# A helical minibinder against an FtsX extracellular domain

The starting design is an 80-residue minibinder of three helices, with no well-defined position on its target, an FtsX extracellular domain-containing protein from Microbispora.

Target sequence: MARLANPSPDPREVALSATLSGAADSAVDVSVFLCTDGSPFKRCRGGAVTTWEKENISRALRARRDVRTIVFEDRRTAFENFRRSDADLELLEATRVEDMPESFRLKLVPGADPQAVLRAAIDLPGVSNAVDEGCLRNDPNDSGRCDVLDE

Starting binder: MELRQILFELFYILQLFYESLRDSGDAGPEDRRKFLKMLEALEMALQEFAREVDDPDLEDIVQKAMRAVRKMIRDVRRRR

Modelled complex:
């Protein structure tokens, strides 16, 4: 938890994360990515998420009134999903199972504030990043926050 | 610091959004245009990063990532 408050993430890391934060407009509303060994995120300094941390994250998120469903996606499932996608063949061929993240994929109740869920998730030990995937489905005129063109 | 993990995490997220947009009955022309703008911004960011990277293995992955983004851009443009 306190590791999420540590300063000085890599500026390149921040810029790339901020760019894609605005791209989270999908059928899944929020994705909560979990720390891996070697992760450059400062909140992951201690290494990969533990089993206890995964259980705590799942329990905390399921307990929220604004979370409708939560599905855990392990690395192999993420890898298989990525490999079955229409992603560029050369990129797919370069990908290894260990490159893939683990995540909890959330659907929120209608009307929920994704920001509240992101803030709660980021504070949980073992979380590397939390992404508002529903942002793209919002009315473009409603969501200046989704505009990644401002870099 | 090695950015390989970040890049693959970002591309997995991006691919999930692309597939959601492609497969959603709710996606309209505005959703596609917004996603296109985000892809174009990502392409620009990757181009800038490629100028600064000095690790051949990371540069190779960045080039593959840029080609993947360009393919998505072409596909989104075809769908109007």
């Amino acid at each position: 938890m306190a590791r999420l408050a540590n300063p000085s993430p890599d500026p390149r890391e921040v810029a790339l994360s901020a760019t894609l934060s605005g791209a989270a407009d999908s059928a899944v509303d929020v994705s909560v990515f979990l720390c891996t060994d070697g992760s450059p995120f400062k909140r992951c300094r201690g290494g990969a998420v533990t089993t206890w941390e995964k259980e705590n994250i799942s329990r905390a998120l399921r307990a929220r009134r604004d979370v409708r469903t939560i599905v855990f996606e392990d690395r192999r499932t993420a890898f298989e999903n990525f490999r079955r996608s229409d992603a560029d063949l050369e990129l797919l061929e370069a990908t290894r199972v260990e490159d893939m993240p683990e995540s909890f994929r959330l659907k929120l109740v209608p009307g929920a504030d994704p920001q509240a869920v992101l803030r709660a998730a980021i504070d949980l030990p073992g979380v590397s990043n939390a992404v508002d995937e529903g942002c793209l489905r919002n009315d473009p005129n409603d969501s200046g926050r989704c505009d990644v063109l401002d870099e | 610091m090695e950015l390989r993990q970040i890049l693959f995490e970002l591309f997995y997220i991006l691919q999930l959004f692309y597939e959601s947009l492609r497969d959603s009955g709710d996606a309209g022309p505005e959703d596609r245009r917004k996603f296109l703008k985000m892809l174009e911004a990502l392409e620009m960011a990757l181009q800038e990063f490629a100028r600064e990277v000095d690790d051949p293995d990371l540069e190779d992955i960045v080039q593959k990532a840029m080609r993947a983004v360009r393919k998505m851009i072409r596909d989104v443009r075809r769908r109007r």

All structures here are predicted, and every effect comes from comparing modelled interfaces rather than from measurement. Each variant is built on and compared with the parent, the best design up to that point.

## The middle of helix 1

E9D/F17I/E19L/M38L changes three residues in the binder's first helix and one in its second, none with contacts we can assign. The set renders the binder less potent in the prediction. The variant has no reliable placement either, so contacts cannot explain the drop.

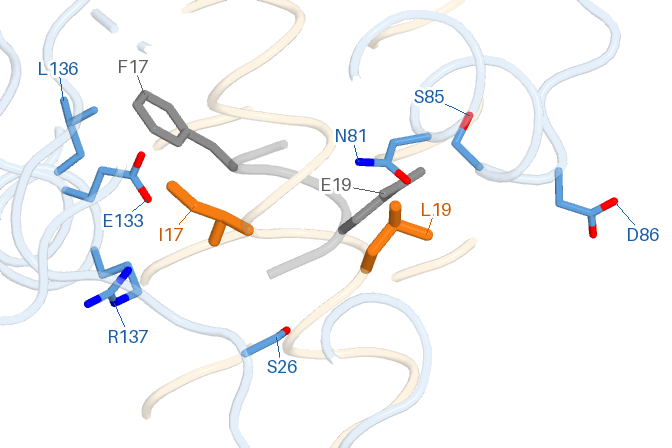
F17I and E19L near target Ser85, Asp86, Glu133 and Leu136, with old side chains gray, new ones orange and target residues blue. Throughout, dashed lines are the polar contacts of just the one model drawn; a bond that most other predictions lack is treated as absent in the text.

Y12H puts a smaller, more polar ring at binder position 12, whose partners are undefined in this parent. Engineered into the parent, it is predicted to loosen binding. Losing aromatic surface may matter, but there is no dependable pose to check that against.

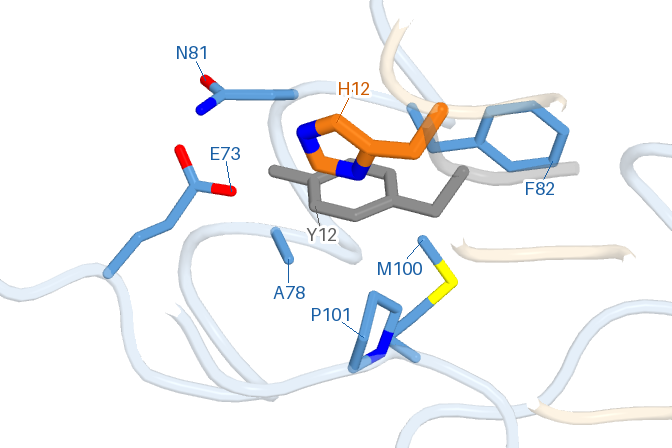
Y12H with target Glu73, Ala78, Phe82, Met100 and Pro101.

E19N shortens and neutralizes binder Glu19, also without assignable contacts. It has a roughly neutral influence on predicted binding, and the placement stays uncertain.

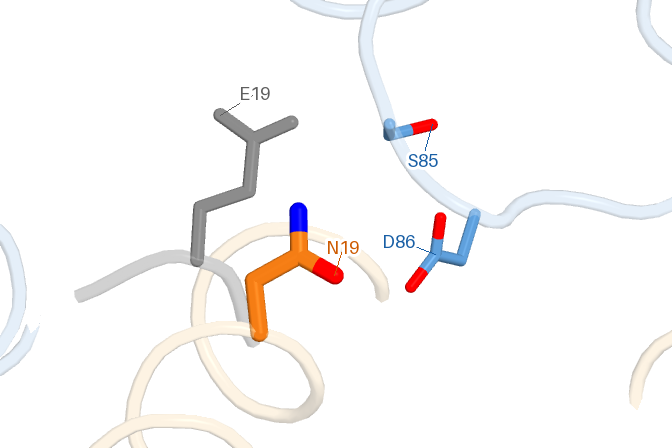
E19N beside target Ser85 and Asp86.

R22K trades one positive side chain for another at binder position 22, again without a known partner. It renders the binder more potent in the model and becomes the parent. The complex now has a credible pose, with helix 1 along the target and Lys22 forming a salt bridge to target Asp86. That pairing may help fix the helix, though it is unclear why arginine would not serve.

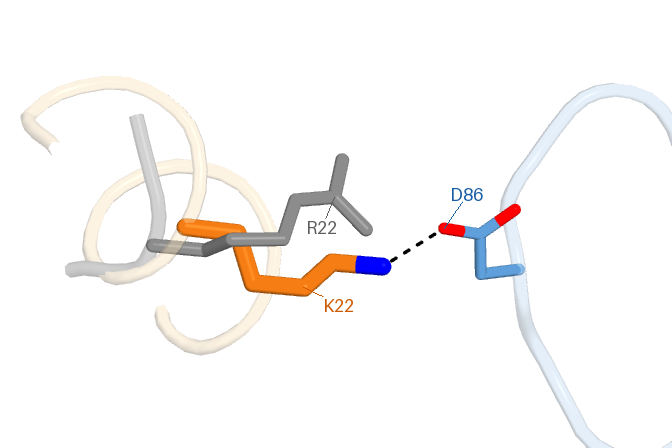
R22K and target Asp86, with the old binder laid onto the new pose.

## Helix 1 and the target's hydrophobic patches

L16M/L21F replaces binder Leu16, which rests on target Glu133, and binder Leu21, which touches target Leu136. Together they roughly preserve predicted binding, and the parent stays. The binder shifts: Met16 reaches target Phe33, Phe21 finds no steady partner, and helix 2 loses contacts with target Asp139, Asp142 and Gly144. The new packing may offset those losses.

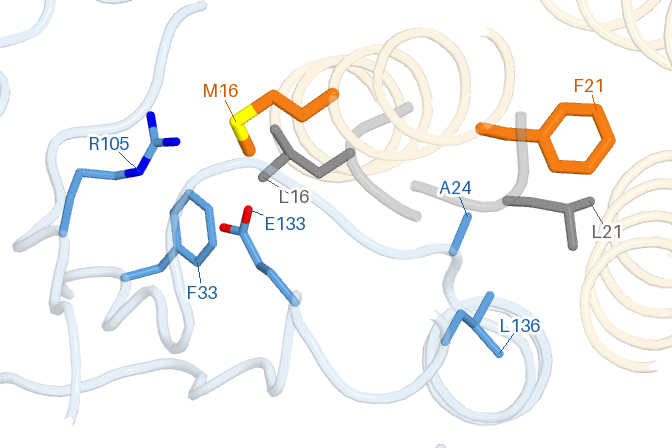
L16M and L21F with target Phe33, Arg105, Glu133 and Leu136.

Q15A/L21I trims binder Gln15, which lies against target Phe82, Ser85 and Ala87, and puts a β-branched residue in place of Leu21, the neighbor of target Leu136. The pair strongly disfavors binding in the prediction, and the pose becomes unreliable. Alanine probably cannot span the gap that glutamine fills, but the isoleucine may contribute too.

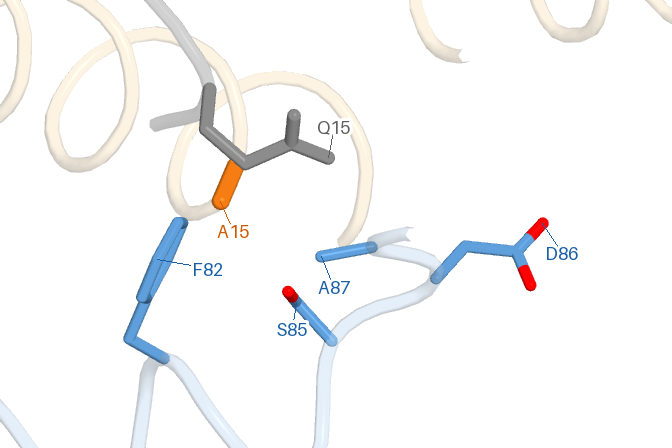
Q15A with target Phe82, Ser85, Asp86 and Ala87.

F17Y adds a hydroxyl to binder Phe17, which nestles among target Val131, Asp132, Glu133, Leu136 and Val148. It renders the binder far less potent in the model, with no dependable placement left. Presumably the site cannot accommodate a polar tip on a long, rigid ring.

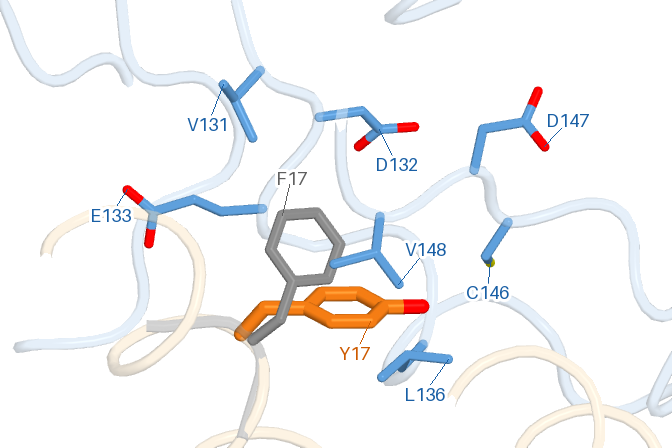
F17Y with target Val131, Glu133, Leu136 and Val148, the variant laid onto the parent's pose.

Y12E replaces binder Tyr12, which sits among target Phe33, Ala78, Phe82, Met100 and Pro101 and hydrogen-bonds to Glu73. Engineered into the parent, it sharply loosens predicted binding and leaves the pose undefined. Glutamate would bring a negative charge into a greasy pocket, next to another carboxylate. Histidine also fared worse here, which suggests the pocket needs a large ring with a well-placed hydroxyl.

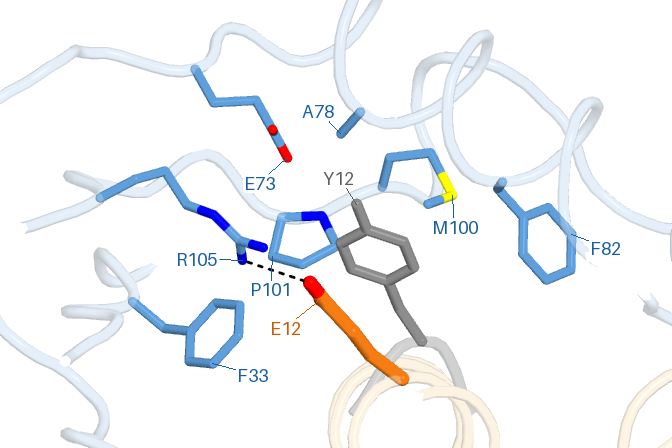
Y12E with target Phe33, Glu73, Phe82, Met100 and Pro101.

L10I/Y12T/E19D/I61F alters that same tyrosine, along with binder Leu10, on target Leu149, and binder Ile61, which grazes target Ala94. It also shortens binder Glu19, which touches target Ser85 and hydrogen-bonds to the backbone of Asp86, close to that residue's like charge. The combination strongly disfavors modelled binding, and no clear pose survives. Threonine is my suspect, being too small for the tyrosine pocket, but its effect is not isolated.

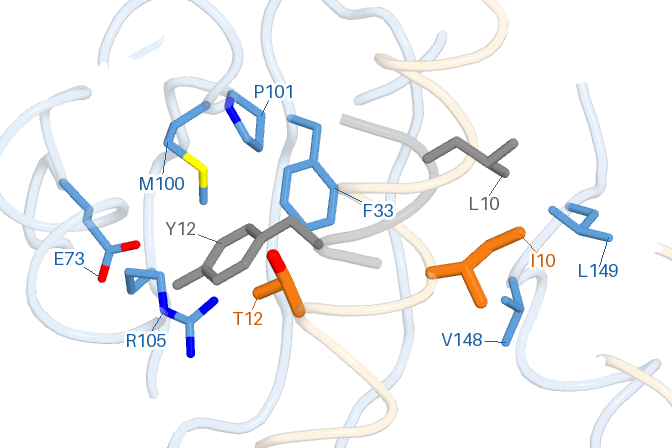
Y12T and L10I with target Phe33, Glu73, Met100, Pro101 and Leu149.

## Helix 1 and its flanking helices

E2W/L21F/E30L/K64R spans all three binder helices. Glu2 touches target Gly38, Leu21 meets target Leu136, Glu30 lies on target Asp142 and Gly144 with a backbone hydrogen bond to the former, and Lys64 rests on target Glu90, Leu91 and Ala94. The set renders the binder less potent in the prediction. Its placement is uncertain, so the contacts offer no culprit.

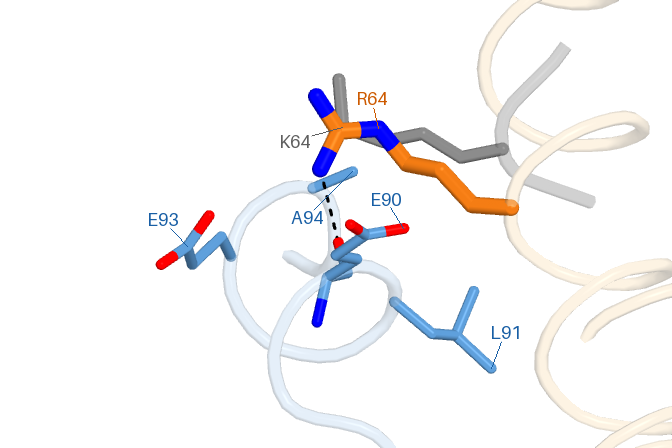
K64R with target Glu90, Leu91, Glu93 and Ala94.

F17K puts a positive charge where the binder's phenylalanine contacts target Val131, Leu136 and Val148. Engineered into the parent, it is predicted to loosen binding greatly, and the model cannot settle the binder. Although acidic target residues are nearby, burying an ammonium group against these hydrocarbon side chains is probably too costly.

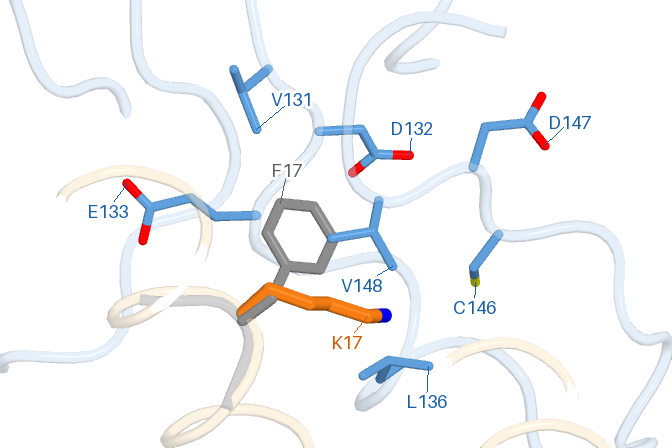
F17K with target Val131, Asp132, Leu136 and Val148, the variant laid onto the parent's pose.

L10K/F11A/Q15R/R67I changes binder Leu10, on target Leu149; Phe11, on target Leu91; Gln15, against target Phe82, Ser85 and Ala87; and Arg67, salt-bridged to target Glu90. It heavily disfavors predicted binding and leaves no trustworthy pose. Giving up hydrophobic packing and an ion pair together is a plausible cause, though the costs cannot be separated.

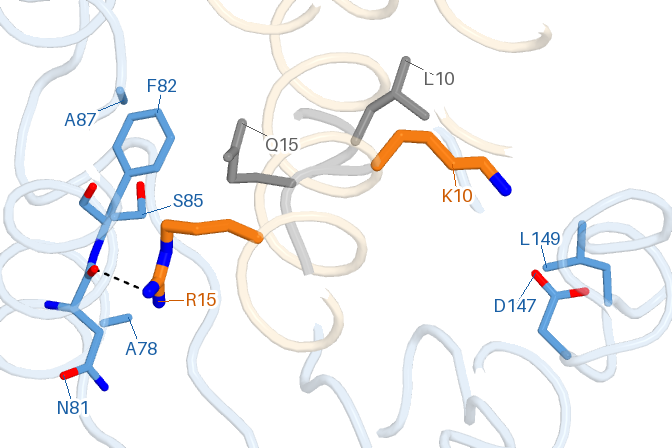
Q15R and L10K with target Phe82, Ser85, Ala87, Asp147 and Leu149.

F17Q/S24N/E30A/R67K replaces the binder's phenylalanine at the target's Val131 and Leu136 patch, the loop residue Ser24, which has no steady partner, Glu30 on target Asp142 and Gly144, and Arg67 opposite target Glu90. The set renders the binder far more potent in the model and becomes the parent.

Binder Gln17 keeps contact with target Val131, Leu136 and Val148 while hydrogen-bonding to the backbone of Asp147 and Val148. Being neutral and flexible, it may satisfy its polar end in a way tyrosine and lysine cannot. Binder Asn24 bonds to the backbone of target Leu136 and rests on Arg137. Binder Ala30 keeps the backbone bond to target Asp142 without placing a carboxylate beside it, and Lys67 retains the salt bridge. Any of these could contribute to the gain.

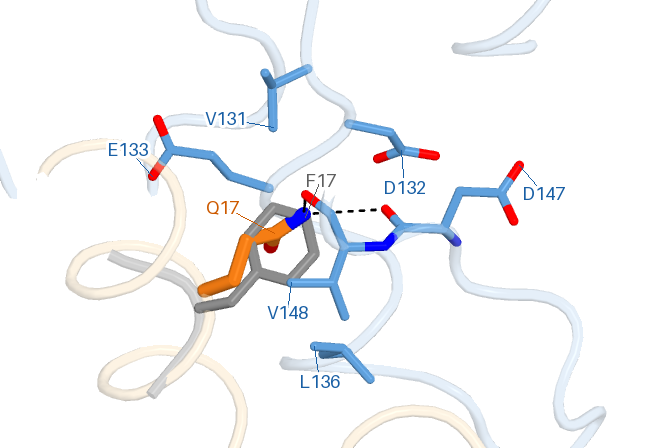
F17Q with target Val131, Leu136, Asp147 and Val148.

## The edges of the interface

L16Q/A30L/K34P/K64R changes binder Leu16, on target Glu133; Ala30, backbone-bonded to target Asp142; Lys34, salt-bridged to target Asp147; and Lys64, on target Glu90 and Leu91. Engineered into the parent, it greatly loosens predicted binding. Binder Gln16 bonds to target Arg105 and Arg64 to the backbone of target Glu90, but Leu30 and Pro34 now merely touch target Pro140 and Ser143. Helix 2 thus loses polar anchors, and proline may also distort it.

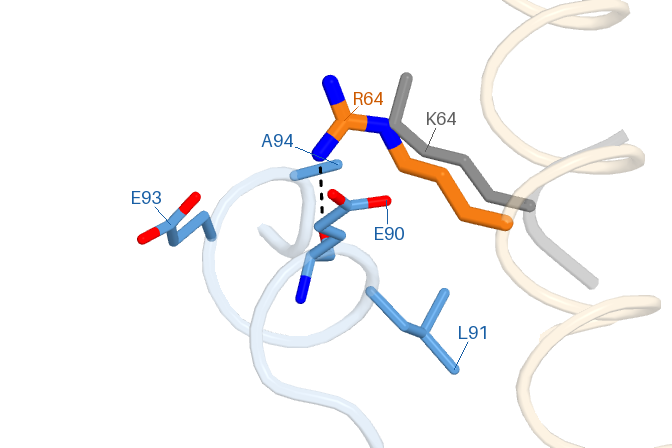
K64R with target Glu90, Leu91, Glu93 and Ala94.

K67Y replaces the binder lysine that pairs with target Glu90. This substitution in helix 3 strongly disfavors modelled binding. Tyr67 lies against target Asp88, and binder Lys71 gains a salt bridge to that residue, while binder Gln17 loses its hold on target Leu136 and Asp147. Arginine and lysine both reach Glu90 from position 67, so the positive charge there probably matters.

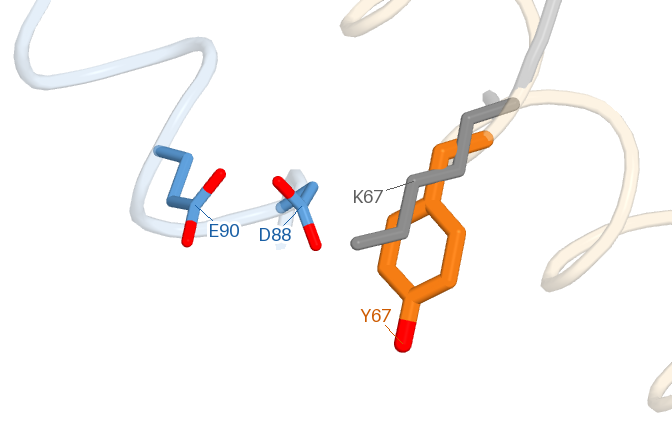
K67Y with target Asp88 and Glu90.

E2F/L21F puts aromatic rings at binder Glu2, which only brushes target Gly38, and Leu21, on target Leu136. The pair renders the binder much less potent in the prediction. Neither ring finds a steady partner, and the binder shifts, separating its Tyr12 from target Phe33 and its Phe8 from target Leu91. L21F appeared in a neutral variant earlier, so the loss may reflect Phe2 or the changed parent.

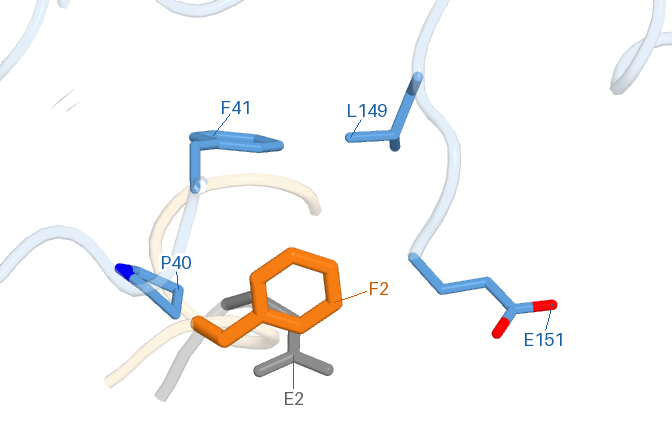
E2F with target Pro40, Phe41 and Leu149, the old binder laid onto the new pose.

D31E/K71V lengthens binder Asp31 and replaces binder Lys71, which skims target Asp86 and Asp88. Asp31 touches target Leu136, Asp139 and Asp142 and, despite the nearby like charges, makes backbone-mediated hydrogen bonds with Asp142 and Gly144. Engineered into the parent, the pair sharply loosens predicted binding. In the shifted pose, Glu31 keeps only target Leu136 and Val71 has no steady contact. The loop may need aspartate's short reach, though losing a positive charge near the target's acids could also hurt.

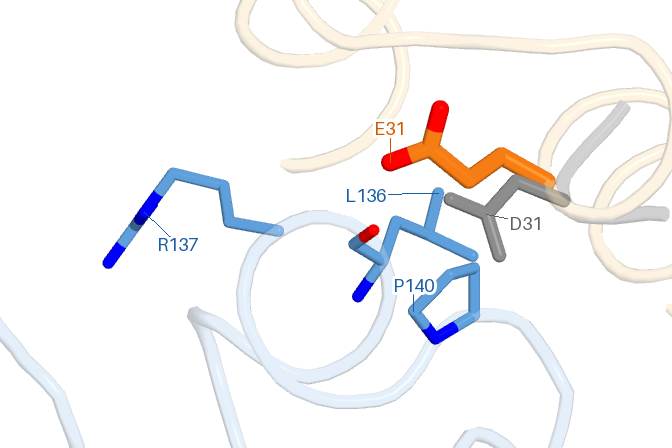
D31E with target Leu136, Arg137 and Pro140, the old binder laid onto the new pose.

Q5L/L21V/D31L/F35L replaces that same aspartate, along with binder Gln5, hydrogen-bonded to target Thr36; Leu21, on target Leu136; and Phe35, on target Leu136 and Val148. It strongly disfavors binding in the model. The binder moves, its Leu5 only grazes target Thr36, Ser39 and Asp99, and the other new side chains have no lasting partners. The binder seems to lose its grip around target Leu136, which none of the aliphatic replacements restores.

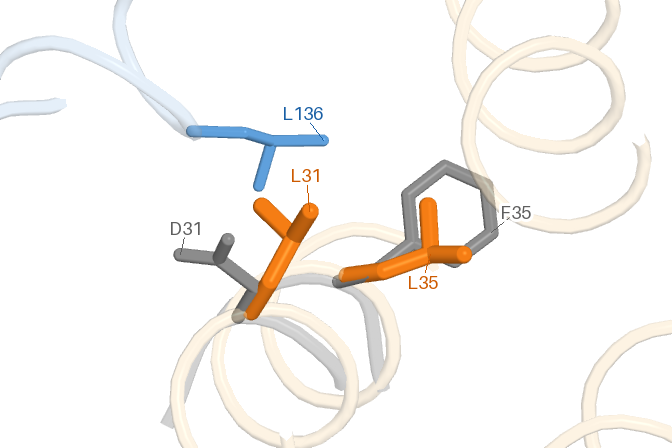
D31L and F35L with target Leu136, the old binder laid onto the new pose.

E2K/F8M reverses the charge of binder Glu2, at the fringe by target Gly38, and replaces binder Phe8, which lies on target Leu91, Thr95 and Asp99. The pair renders the binder more potent in the prediction and is carried forward. Lys2 forms a salt bridge with target Asp37, while Met8 reaches target Phe82 and Met100 and keeps Thr95 and Asp99. Better charge pairing and a more adaptable side chain may both help. Binder Gln17 loses its hydrogen bonds to the target backbone, so those appear dispensable.

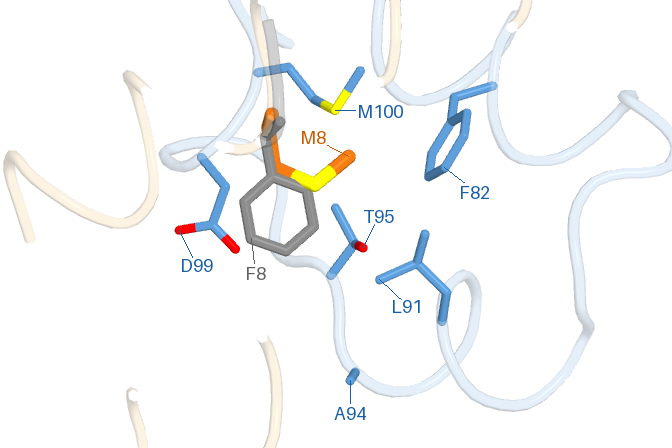
F8M with target Phe82, Leu91, Thr95, Asp99 and Met100.

## What this target wants

The best design overall carries E2K/F8M/F17Q/R22K/S24N/E30A/R67K. It has a well-defined modelled interface and is predicted to bind far better than the start.

Final binder: MKLRQILMELFYILQLQYESLKDNGDAGPADRRKFLKMLEALEMALQEFAREVDDPDLEDIVQKAMKAVRKMIRDVRRRR

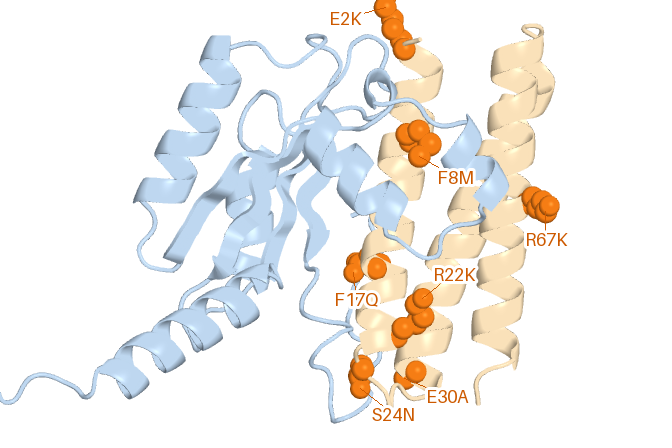
The final complex, with the target pale blue, the binder pale orange and side chains that differ from the start as orange spheres.

The predictions favor a hydrophobic face on helix 1, centered on binder Tyr12, which fills the pocket around target Phe33, Phe82 and Met100 and bonds to Glu73. Binder Met8, Phe11, Ile13 and Gln15 extend that surface. At binder position 17, against target Val131 and Leu136, they favor an uncharged side chain of moderate size, glutamine in the best design.

Around this core, the favored design offers positive charges to the target's acids: binder Lys2 to Asp37, Arg4 to Asp99, Lys22 to Asp86 and Lys67 to Glu90. It holds the target's loop from Leu136 to Gly144 with short side chains at binder positions 24, 30 and 31, backed by hydrophobic Leu21 and Phe35.

The predictions argue against shrinking or charging Tyr12, placing tyrosine or lysine at position 17, and trading the charge at 67 for a ring. Proline in helix 2, replacements for Asp31 and aromatics at position 2 also look unfavorable, though each was seen only alongside other substitutions.